Design review: an antibody Fv against a bacterial PqqD family protein

The target is a PqqD family protein from Bacteria, possibly one domain of a longer chain.
Target sequence: MNASTGQLDIKFEKNPSVVTRKVAGETILVPITKSIGNEPCLYTLDDTATFLWERLDGQRTGRDLVNELALSYEVGQEQAVTDVQAFLEQLKSVELVRSL
Starting antibody Fv, VH then VL, each numbered sequentially: VH: QVQLVQSGAEVKKPGSSVKVSCKASGGTIIKDSIGWVRQAPGQGLEWVGSVIVVVDKPNYARKFQGRVTITADKSSNIAYMELTSLRFEDTAVYYCARTRPLRITSSGIDYHDGMDVWGQGTTVTVSS VL: QSALTQPPSASGSPGQSVTISCTGTYNDIGRYNYVSWYQQHAGKVPKLMIFEVSKRPSGVPDRFSGSKSGNTASLTVSGLQAEDEADYYCSSYADGINPYVFGGGTKLTVL

Folding the sequences together gives this model.
Amino acid sequence: MNASTGQLDIKFEKNPSVVTRKVAGETILVPITKSIGNEPCLYTLDDTATFLWERLDGQRTGRDLVNELALSYEVGQEQAVTDVQAFLEQLKSVELVRSL
Amino acid sequence: QVQLVQSGAEVKKPGSSVKVSCKASGGTIIKDSIGWVRQAPGQGLEWVGSVIVVVDKPNYARKFQGRVTITADKSSNIAYMELTSLRFEDTAVYYCARTRPLRITSSGIDYHDGMDVWGQGTTVTVSS
Amino acid sequence: QSALTQPPSASGSPGQSVTISCTGTYNDIGRYNYVSWYQQHAGKVPKLMIFEVSKRPSGVPDRFSGSKSGNTASLTVSGLQAEDEADYYCSSYADGINPYVFGGGTKLTVL
């Protein structure tokens, strides 16, 4: 049995208090308020993380993100599941994303 | 490889102000947070404040609120700390230091740093 | 005045292990995993040795290790060497009025 909390069937969105900036071809996340975690902790996203971040729209589920990642990158379905689950769990734990 | 080079030593009178510069070379600081840490003679490290360069967002230790202004000039790759109403107890070496962003990949948060690049320090002496 | 408490000194002989503690509040240390350790040799700038409680930057030997239990973080230096003689500072990054604080420092002497 998968120890997952069912993240693949849950919709996710960006935390509204996180500012996104594009600088020199990189995506940078800036948490603005202390209520969402640490400051001055900044985050930079690689290409695949940026792909997922831009699709956190409150409409897509974790499963939608897995399918889109696997279609757009040379990532097997099983690895895409593992990656997206870890991505959502870790970004939620630092309040960059929230579940709906 | 980013290096941080600070402006030279300053001797100031009580009640005056000092502005210390921190110039980055070998890379840009626009994606970074630049912090300021001071060390009085024979004492430990004390955080003064920082600035998130890309959005020009400062954060100051409560002890320095109202007396410190931390800024960055993205075009020149220089951060500044200005401390006003100087007191004898402000005599210290003032360091700037960089904190890089944590890296996020499709499998989560991968790369972690503390203050990993430090300037050489700027000695500020407050005496009458 | 430091929000994080470190012993003012510690000592050990070459080859021994020494542990330096860093105690704060739940909000400073216990709640989050943003504890760092810095080494400062006399007259030198500080150097990052440990971040996120237990992670080492590239180039830091594995005889430096970090851990946390409750509201106390620890730096352990094993296989002590003469060049380990320095001041060591912990820091935390957490929610609060002062989101970044340092410990008072520990002078490590190698006998």
Every structure and binding effect described here was computed from predicted structures; none was measured.

The first variant carried VH D32V and VH L102N. In the starting design, VH Asp32 in CDR-H1 only grazed target Leu42. VH Leu102 in CDR-H3 packed against target Cys41 and Tyr43, and its backbone paired with Leu42 and Thr44. The variant was predicted to associate far more readily than the start, and became the running best. Val32 still only grazed Leu42, while Asn102 kept the backbone pairing and the Tyr43 contact. Removing a negative charge beside a greasy leucine may have helped, but the two mutations were not separated.

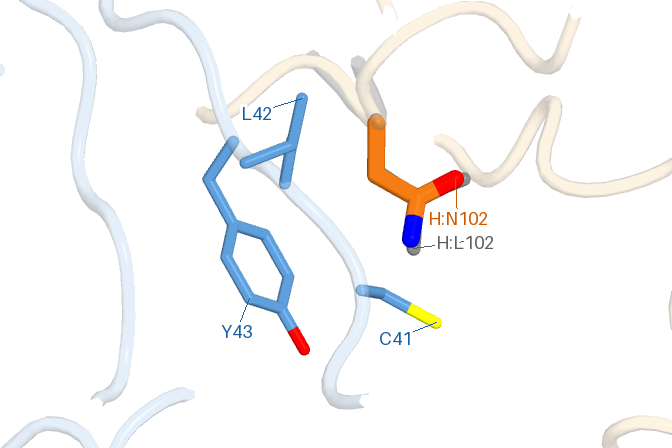
VH L102N near target Cys41, Leu42 and Tyr43, with the old side chain in gray, the new one in orange and target residues in blue. In every panel, a dashed line is a polar contact in that particular model; the text counts only contacts that most of the models share.

The next variant combined VH V32A with VL P99L. VH Val32 sat lightly by target Leu42; VL Pro99, in CDR-L3, packed on Gly37 and Asn38. With both changes the modelled complex weakened, and the running best stood. Ala32 still just grazed Leu42, and Leu99 now rested on Asn38 and Pro40. Alanine's smaller nonpolar surface may have cost something, though either mutation could be responsible.

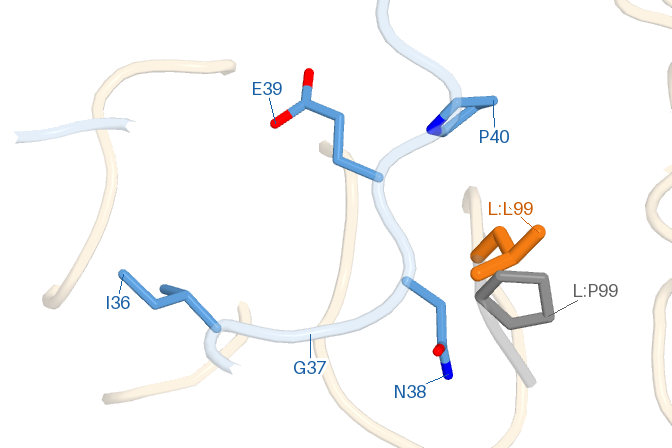
VL P99L near target Ile36, Gly37, Asn38, Glu39 and Pro40.

VH N59L was tested alone. Asn59, in CDR-H2, made only slight contact with target Ile36 and Glu39. Per the model, binding moved neither up nor down appreciably, so the mutation was not carried forward. Leu59 packed on target Pro40, but VH Ser106 lost its backbone hydrogen bond to Thr48. The new nonpolar contact and the lost bond may have offset each other.

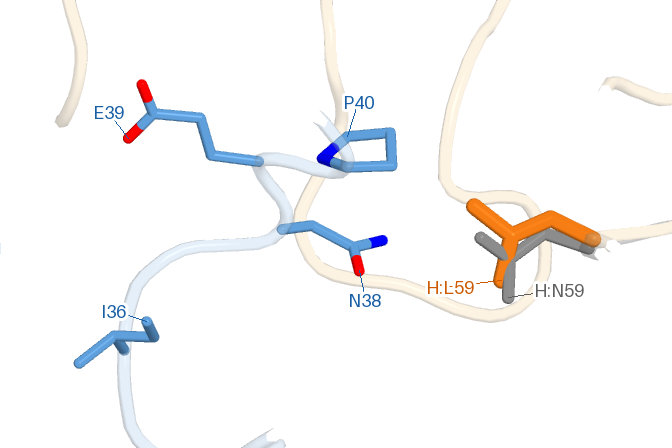
VH N59L near target Ile36, Asn38, Glu39 and Pro40.

Another variant paired VH P101M with VL I97L. VH Pro101, in CDR-H3, packed on target Leu42, Tyr43 and Thr44; VL Ile97, in CDR-L3, had no steady target contact. The predicted consequence for complex formation was a large loss, and the running best was kept. Met101 held Leu42 and Thr44 but not Tyr43, and Leu97 still touched nothing steadily. Trading rigid proline for flexible methionine may have hurt, but the pair was not separated.

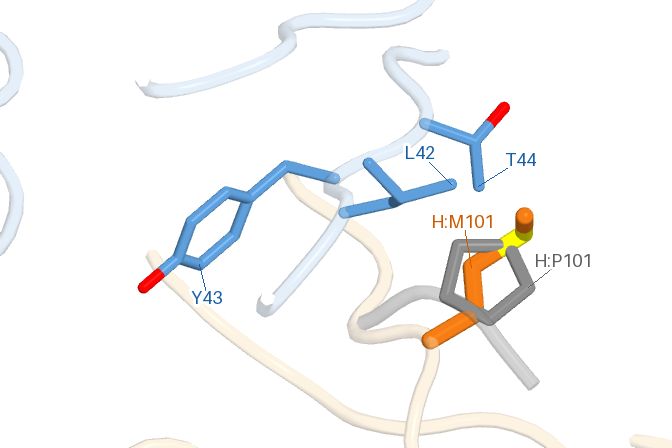
VH P101M near target Leu42, Tyr43 and Thr44.

VH V32M and VL I97Y came together next. Val32 was still a marginal neighbor of target Leu42, and Ile97 was still without steady contact. The pair was predicted to destabilize the complex, so neither mutation was retained. Met32 gained no firmer hold on Leu42, and Tyr97 found no partner. Nearby, VH Ile52 lost its packing on Leu42, and VH Val55 shifted from Arg21 to Val19. The larger Met32 may have disturbed this packing, but Tyr97 cannot be ruled out.

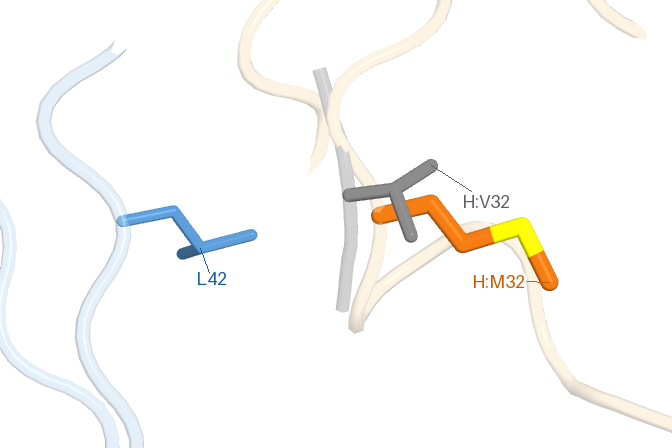
VH V32M near target Leu42.

VH N102R revisited CDR-H3 by itself. Asn102 paired through its backbone with target Leu42 and Thr44 and packed on Tyr43. The arginine variant was expected to associate less readily than the running best, which stayed in place. Yet Arg102 preserved the pairing, added contact with Cys41 and hydrogen-bonded to Tyr43, while VH Arg103 gained a salt bridge with Asp46. The contacts do not explain the loss.

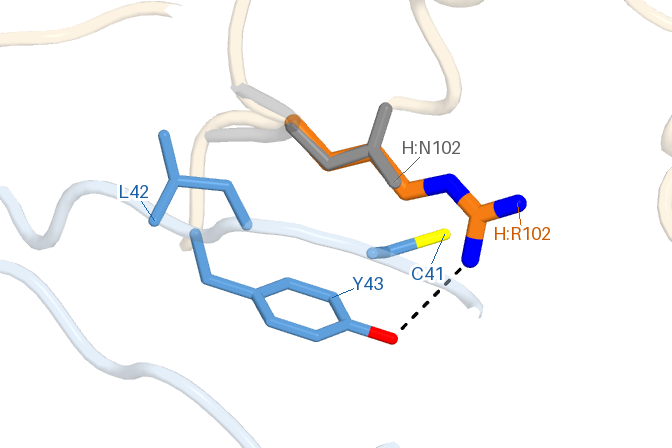
VH N102R near target Cys41, Leu42 and Tyr43.

VH T105H changed another CDR-H3 residue. Thr105 packed against target Asp46 without a side-chain hydrogen bond. Owing to this single mutation, the complex was predicted to strengthen, and the histidine entered the running best. His105 hydrogen-bonded to Asp46 while still packing on it, a sensible match between a polar ring and an acid. VL Tyr32 also gained packing on Gly37 and a side-chain hydrogen bond to its backbone, although VH Ser106 lost its backbone bond to Thr48.

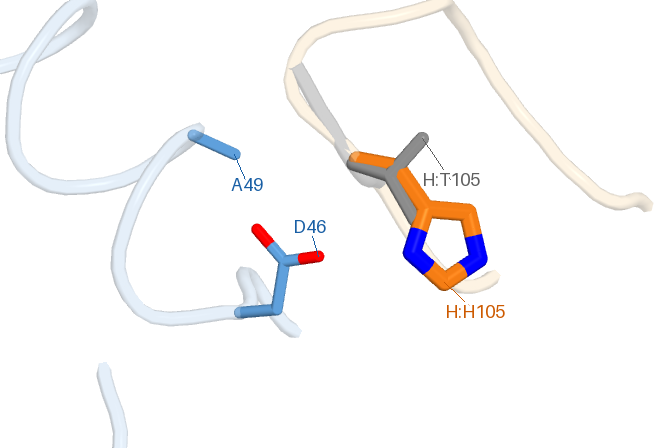
VH T105H near target Asp46 and Ala49.

A triple variant joined VH S50N, VH S107D and VL Y32I. VH Ser50, in CDR-H2, hydrogen-bonded to target Glu39; VH Ser107, in CDR-H3, packed on Asp83. VL Tyr32, in CDR-L1, packed on Ile36 and Gly37 and bonded to the Gly37 backbone. Per the model, binding moved downward, and all three were dropped. Asn50 and Ile32 had no steady target contact, and Asp107 sat close to Asp83. Repulsion between those like charges is a plausible contributor, but the losses cannot be divided among the mutations.

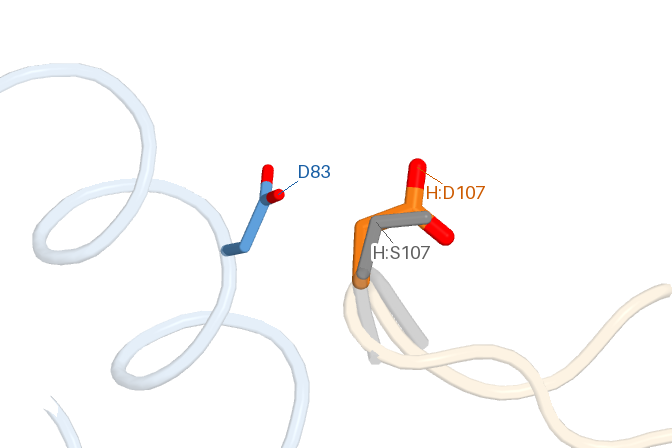
VH S107D near target Asp83.

VH S106L and VH I109Q were then made together. Ser106 hydrogen-bonded to target Thr48 and packed on it; Ile109 packed on Tyr43, Gln90 and Leu91, with a backbone hydrogen bond to Gln90. The modelled effect was a large loss, leaving the running best unchanged. Leu106 reached Thr48, Ala49, Leu52, Asp83 and Phe87, but Gln109 merely brushed Tyr43 and Gln90. Replacing nonpolar isoleucine with polar glutamine probably weakened that packing, though Leu106 may share the blame.

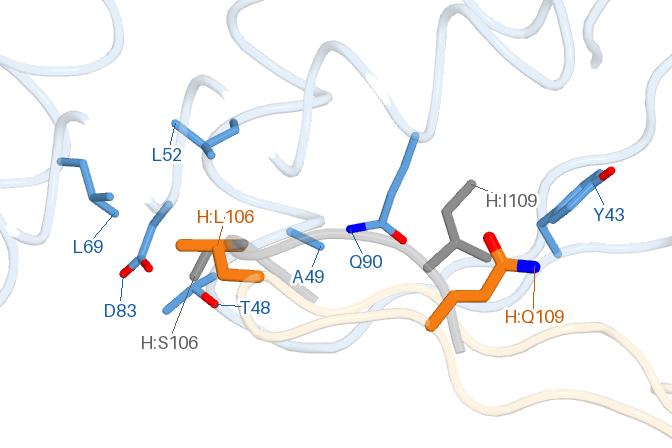
VH S106L and I109Q near target Tyr43, Thr48, Ala49, Leu52, Leu69, Asp83 and Gln90.

Three VH mutations followed: V32S, N102R and H105T. Val32 grazed target Leu42, Asn102 paired with Leu42 and Thr44 and packed on Tyr43, and His105 hydrogen-bonded to Asp46. Together the changes were predicted to destabilize the complex severely, and none was kept. Arg102 retained the pairing and bonded to Tyr43, but Thr105 only packed on Asp46, and Ser32 stayed marginal. Losing the histidine's bond to Asp46 probably contributed; the shares remain unknown.

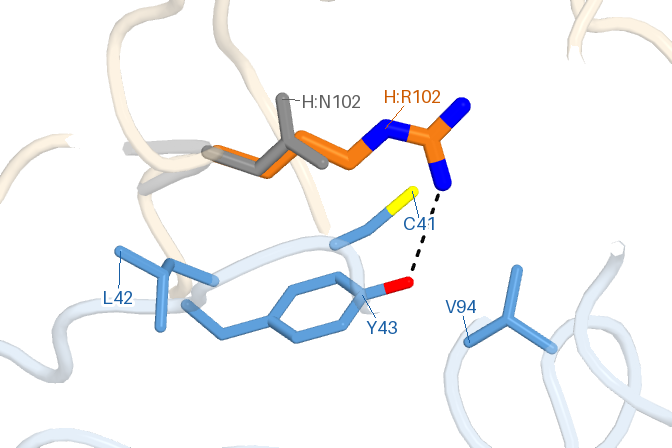
VH N102R near target Cys41, Leu42, Tyr43 and Val94.

The following variant held VH V55F, VH Y111W and VL Y32I. VH Val55, in CDR-H2, packed on target Val30; VH Tyr111, in CDR-H3, lightly met Val94; VL Tyr32 held Ile36 and Gly37. This version was predicted to associate less readily than the running best, which remained. Phe55 packed on Val19, Arg21 and Val30, and Trp111 on Tyr43 and Val94, while Ile32 lost steady contact. Losing tyrosine's polar bond to Gly37 may outweigh the added aromatic packing, but the mutations were not isolated.

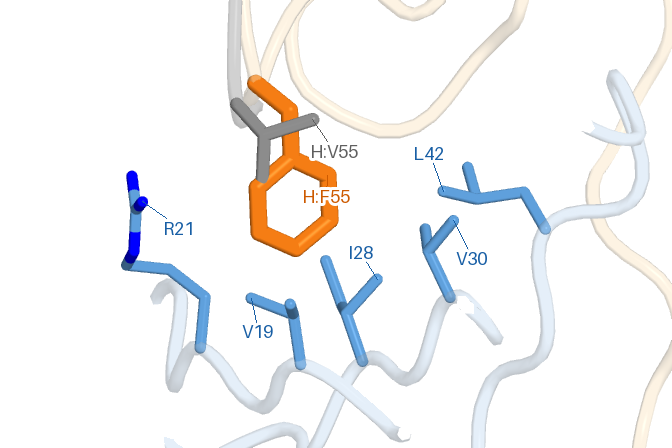
VH V55F near target Val19, Arg21, Ile28, Val30 and Leu42.

VH V54M altered CDR-H2 alone. Val54 packed on target Arg21 and Ile28. With methionine there, the modelled complex weakened, and valine was kept. Met54 added contact with Val23, but VH Ile30 lost its own packing there. The longer side chain may have displaced a neighbor rather than adding surface.

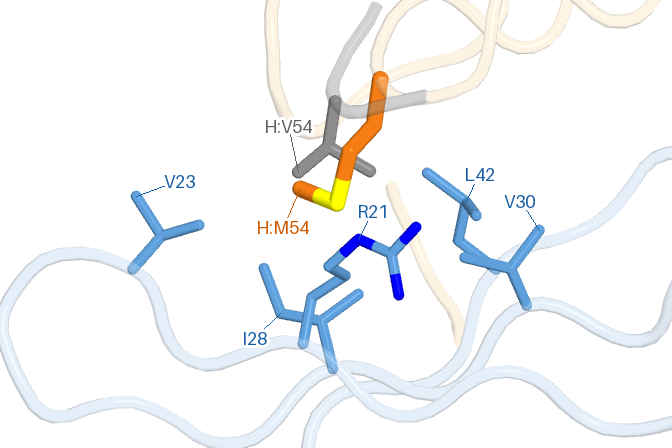
VH V54M near target Arg21, Val23, Ile28, Val30 and Leu42.

VH I52V trimmed another CDR-H2 residue. Ile52 packed on target Val30 and Pro40. Per the model, binding moved sharply downward, so isoleucine stayed. Val52 still packed on both and also met Leu42, so its own contacts do not explain the loss. The light chain did lose its Tyr32 contacts with Gly37 and the Ala94 backbone bond to Asn38.

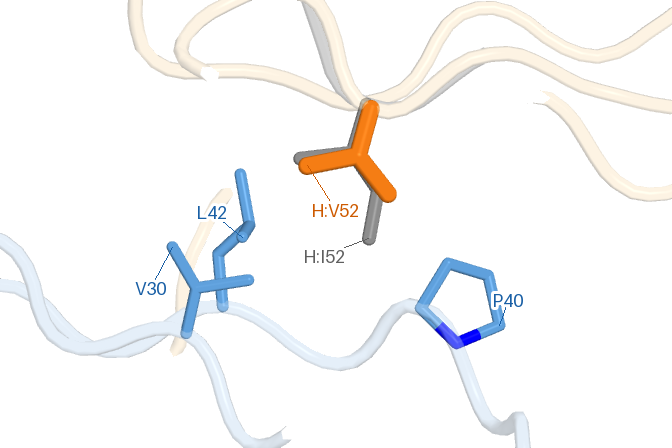
VH I52V near target Val30, Pro40 and Leu42.

VL Y32R replaced the CDR-L1 tyrosine that packed on target Ile36 and Gly37 and bonded to the Gly37 backbone. The computed consequence for complex formation was a gain, and arginine joined the running best. Arg32 barely met Ile36, while VH Lys57 gained packing on Ile32. These contacts explain little; a positive charge in the neighborhood of acidic Glu39 may have helped.

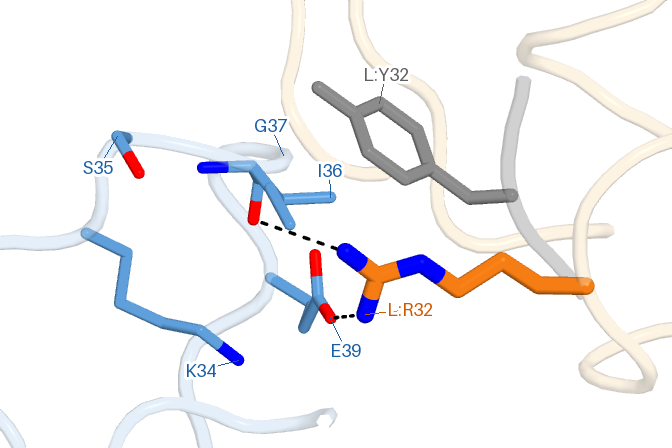
VL Y32R near target Lys34, Ser35, Ile36, Gly37 and Glu39.

VL P99M returned to CDR-L3, where Pro99 packed on target Asn38. The mutation was predicted to destabilize the complex strongly, and proline stayed. Met99 had no steady target contact, and packing was also lost between VL Tyr93 and Glu39 and between VH Lys57 and Ile32. Methionine's greater flexibility may make it a poorer fit here.

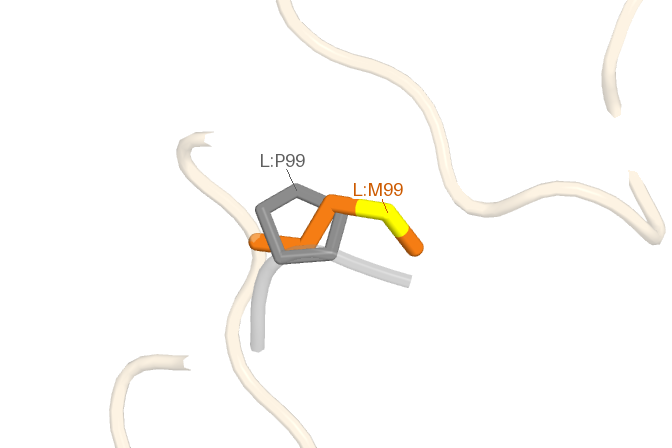
VL P99M, with the old binder laid onto the new pose and no target residue close enough to be drawn.

VH S106T made a small change in CDR-H3. Ser106 hydrogen-bonded to target Thr48 and packed on it. The variant was expected to associate about as readily as the running best, so serine was retained. Thr106 packed on Thr48 and Ala49 without the side-chain bond. VL Tyr34 gained a bond to Glu39, while VH His105 and Ser107 lost packing on Asp46 and Asp83; these shifts may have balanced out.

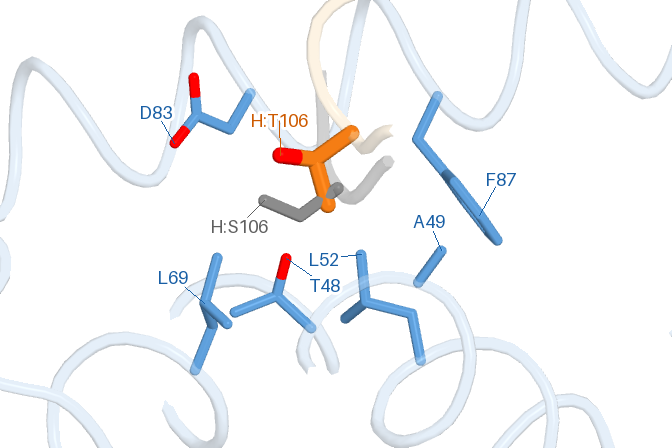
VH S106T near target Thr48, Ala49, Leu52, Leu69, Asp83 and Phe87.

VH S33N, VH S107N and VL Y34R were combined. VH Ser33, in CDR-H1, lightly met target Leu42; VH Ser107 packed on Asp83; VL Tyr34, in CDR-L1, had no steady contact. With all three, the complex was predicted to strengthen, and they entered the running best together. Asn33 packed on Pro40 and bonded to its backbone, Arg34 formed a salt bridge with Glu39, and Asn107 kept to Asp83. The opposite charges of Arg34 and Glu39 offer a likely reason, but no mutation can claim the gain alone.

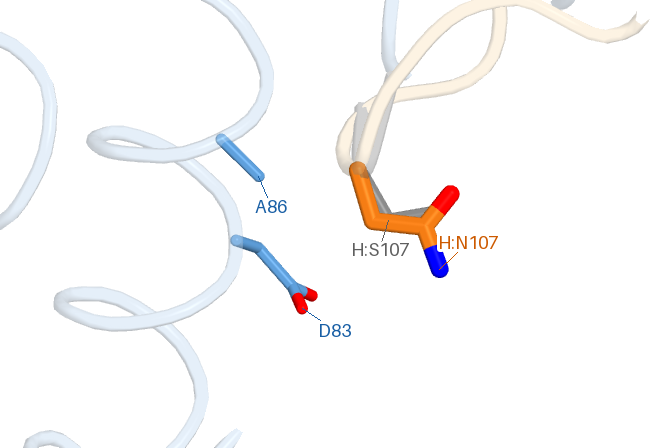
VH S107N near target Asp83 and Ala86.

VH S106W put a large aromatic ring where Ser106 hydrogen-bonded to target Thr48 and packed on it. Per the model, binding moved downward, and serine stayed. Trp106 reached Thr48, Leu69, Val75 and Asp83, but VH Ile104 lost Ala49, VH Arg103 lost Thr44 and VH Val54 lost Ile28. The bulky ring may have disturbed its neighbors.

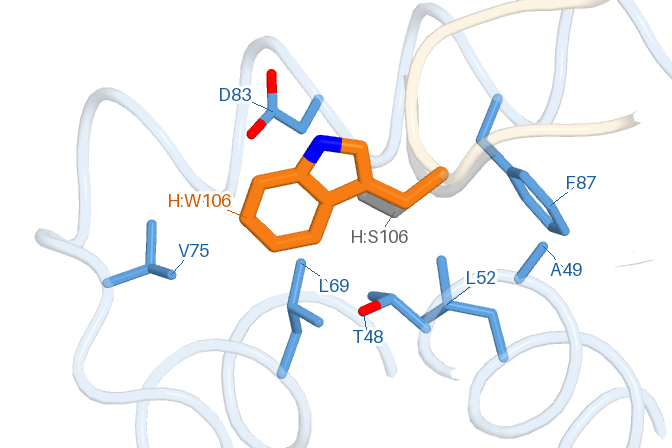
VH S106W near target Thr48, Ala49, Leu52, Leu69, Val75, Asp83 and Phe87.

The overall best is therefore the variant with VH D32V, S33N, L102N, T105H and S107N plus VL Y32R and Y34R, predicted to bind far more strongly than the start.
Final design, VH then VL: VH: QVQLVQSGAEVKKPGSSVKVSCKASGGTIIKVNIGWVRQAPGQGLEWVGSVIVVVDKPNYARKFQGRVTITADKSSNIAYMELTSLRFEDTAVYYCARTRPNRIHSNGIDYHDGMDVWGQGTTVTVSS VL: QSALTQPPSASGSPGQSVTISCTGTYNDIGRRNRVSWYQQHAGKVPKLMIFEVSKRPSGVPDRFSGSKSGNTASLTVSGLQAEDEADYYCSSYADGINPYVFGGGTKLTVL

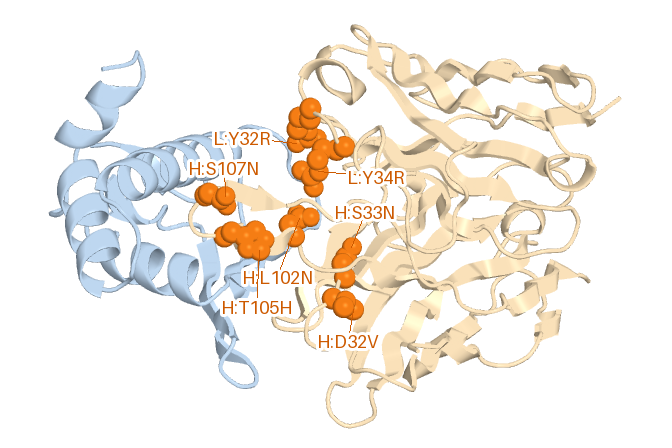
The whole final complex, with the target in pale blue, the binder in pale orange and the side chains that differ from the start as orange spheres.

For this target, the predictions favor a CDR-H3 whose backbone pairs with target Leu42, Thr44 and Asp46, with VH Ile104 packed among Tyr43, Leu45, Ala49, Phe87 and Leu91. Keep Asn rather than Arg at VH 102, and His rather than Thr at VH 105 to meet Asp46. At VH 106, small and polar is favored: Ser and Thr scored alike, Trp did worse, and Leu failed alongside another mutation. Near Asp83, Asn107 belongs to a favorable set and Asp107 to an unfavorable one, so avoiding added negative charge is reasonable but unproven.

In CDR-H2, keep Ile52 and Val54; even modest changes there were predicted to cost binding, while position 59 tolerated Leu. Val is the best-supported choice at VH 32, though every change there came with others. On the light chain, Arg32 is favored over Tyr, and Arg34 came with a combined gain; in the final model both form salt bridges with Glu39. Keep Pro99, since Met was clearly disfavored. Above all, do not judge a mutation by its new contacts alone: several larger side chains gained contacts and still lost predicted affinity.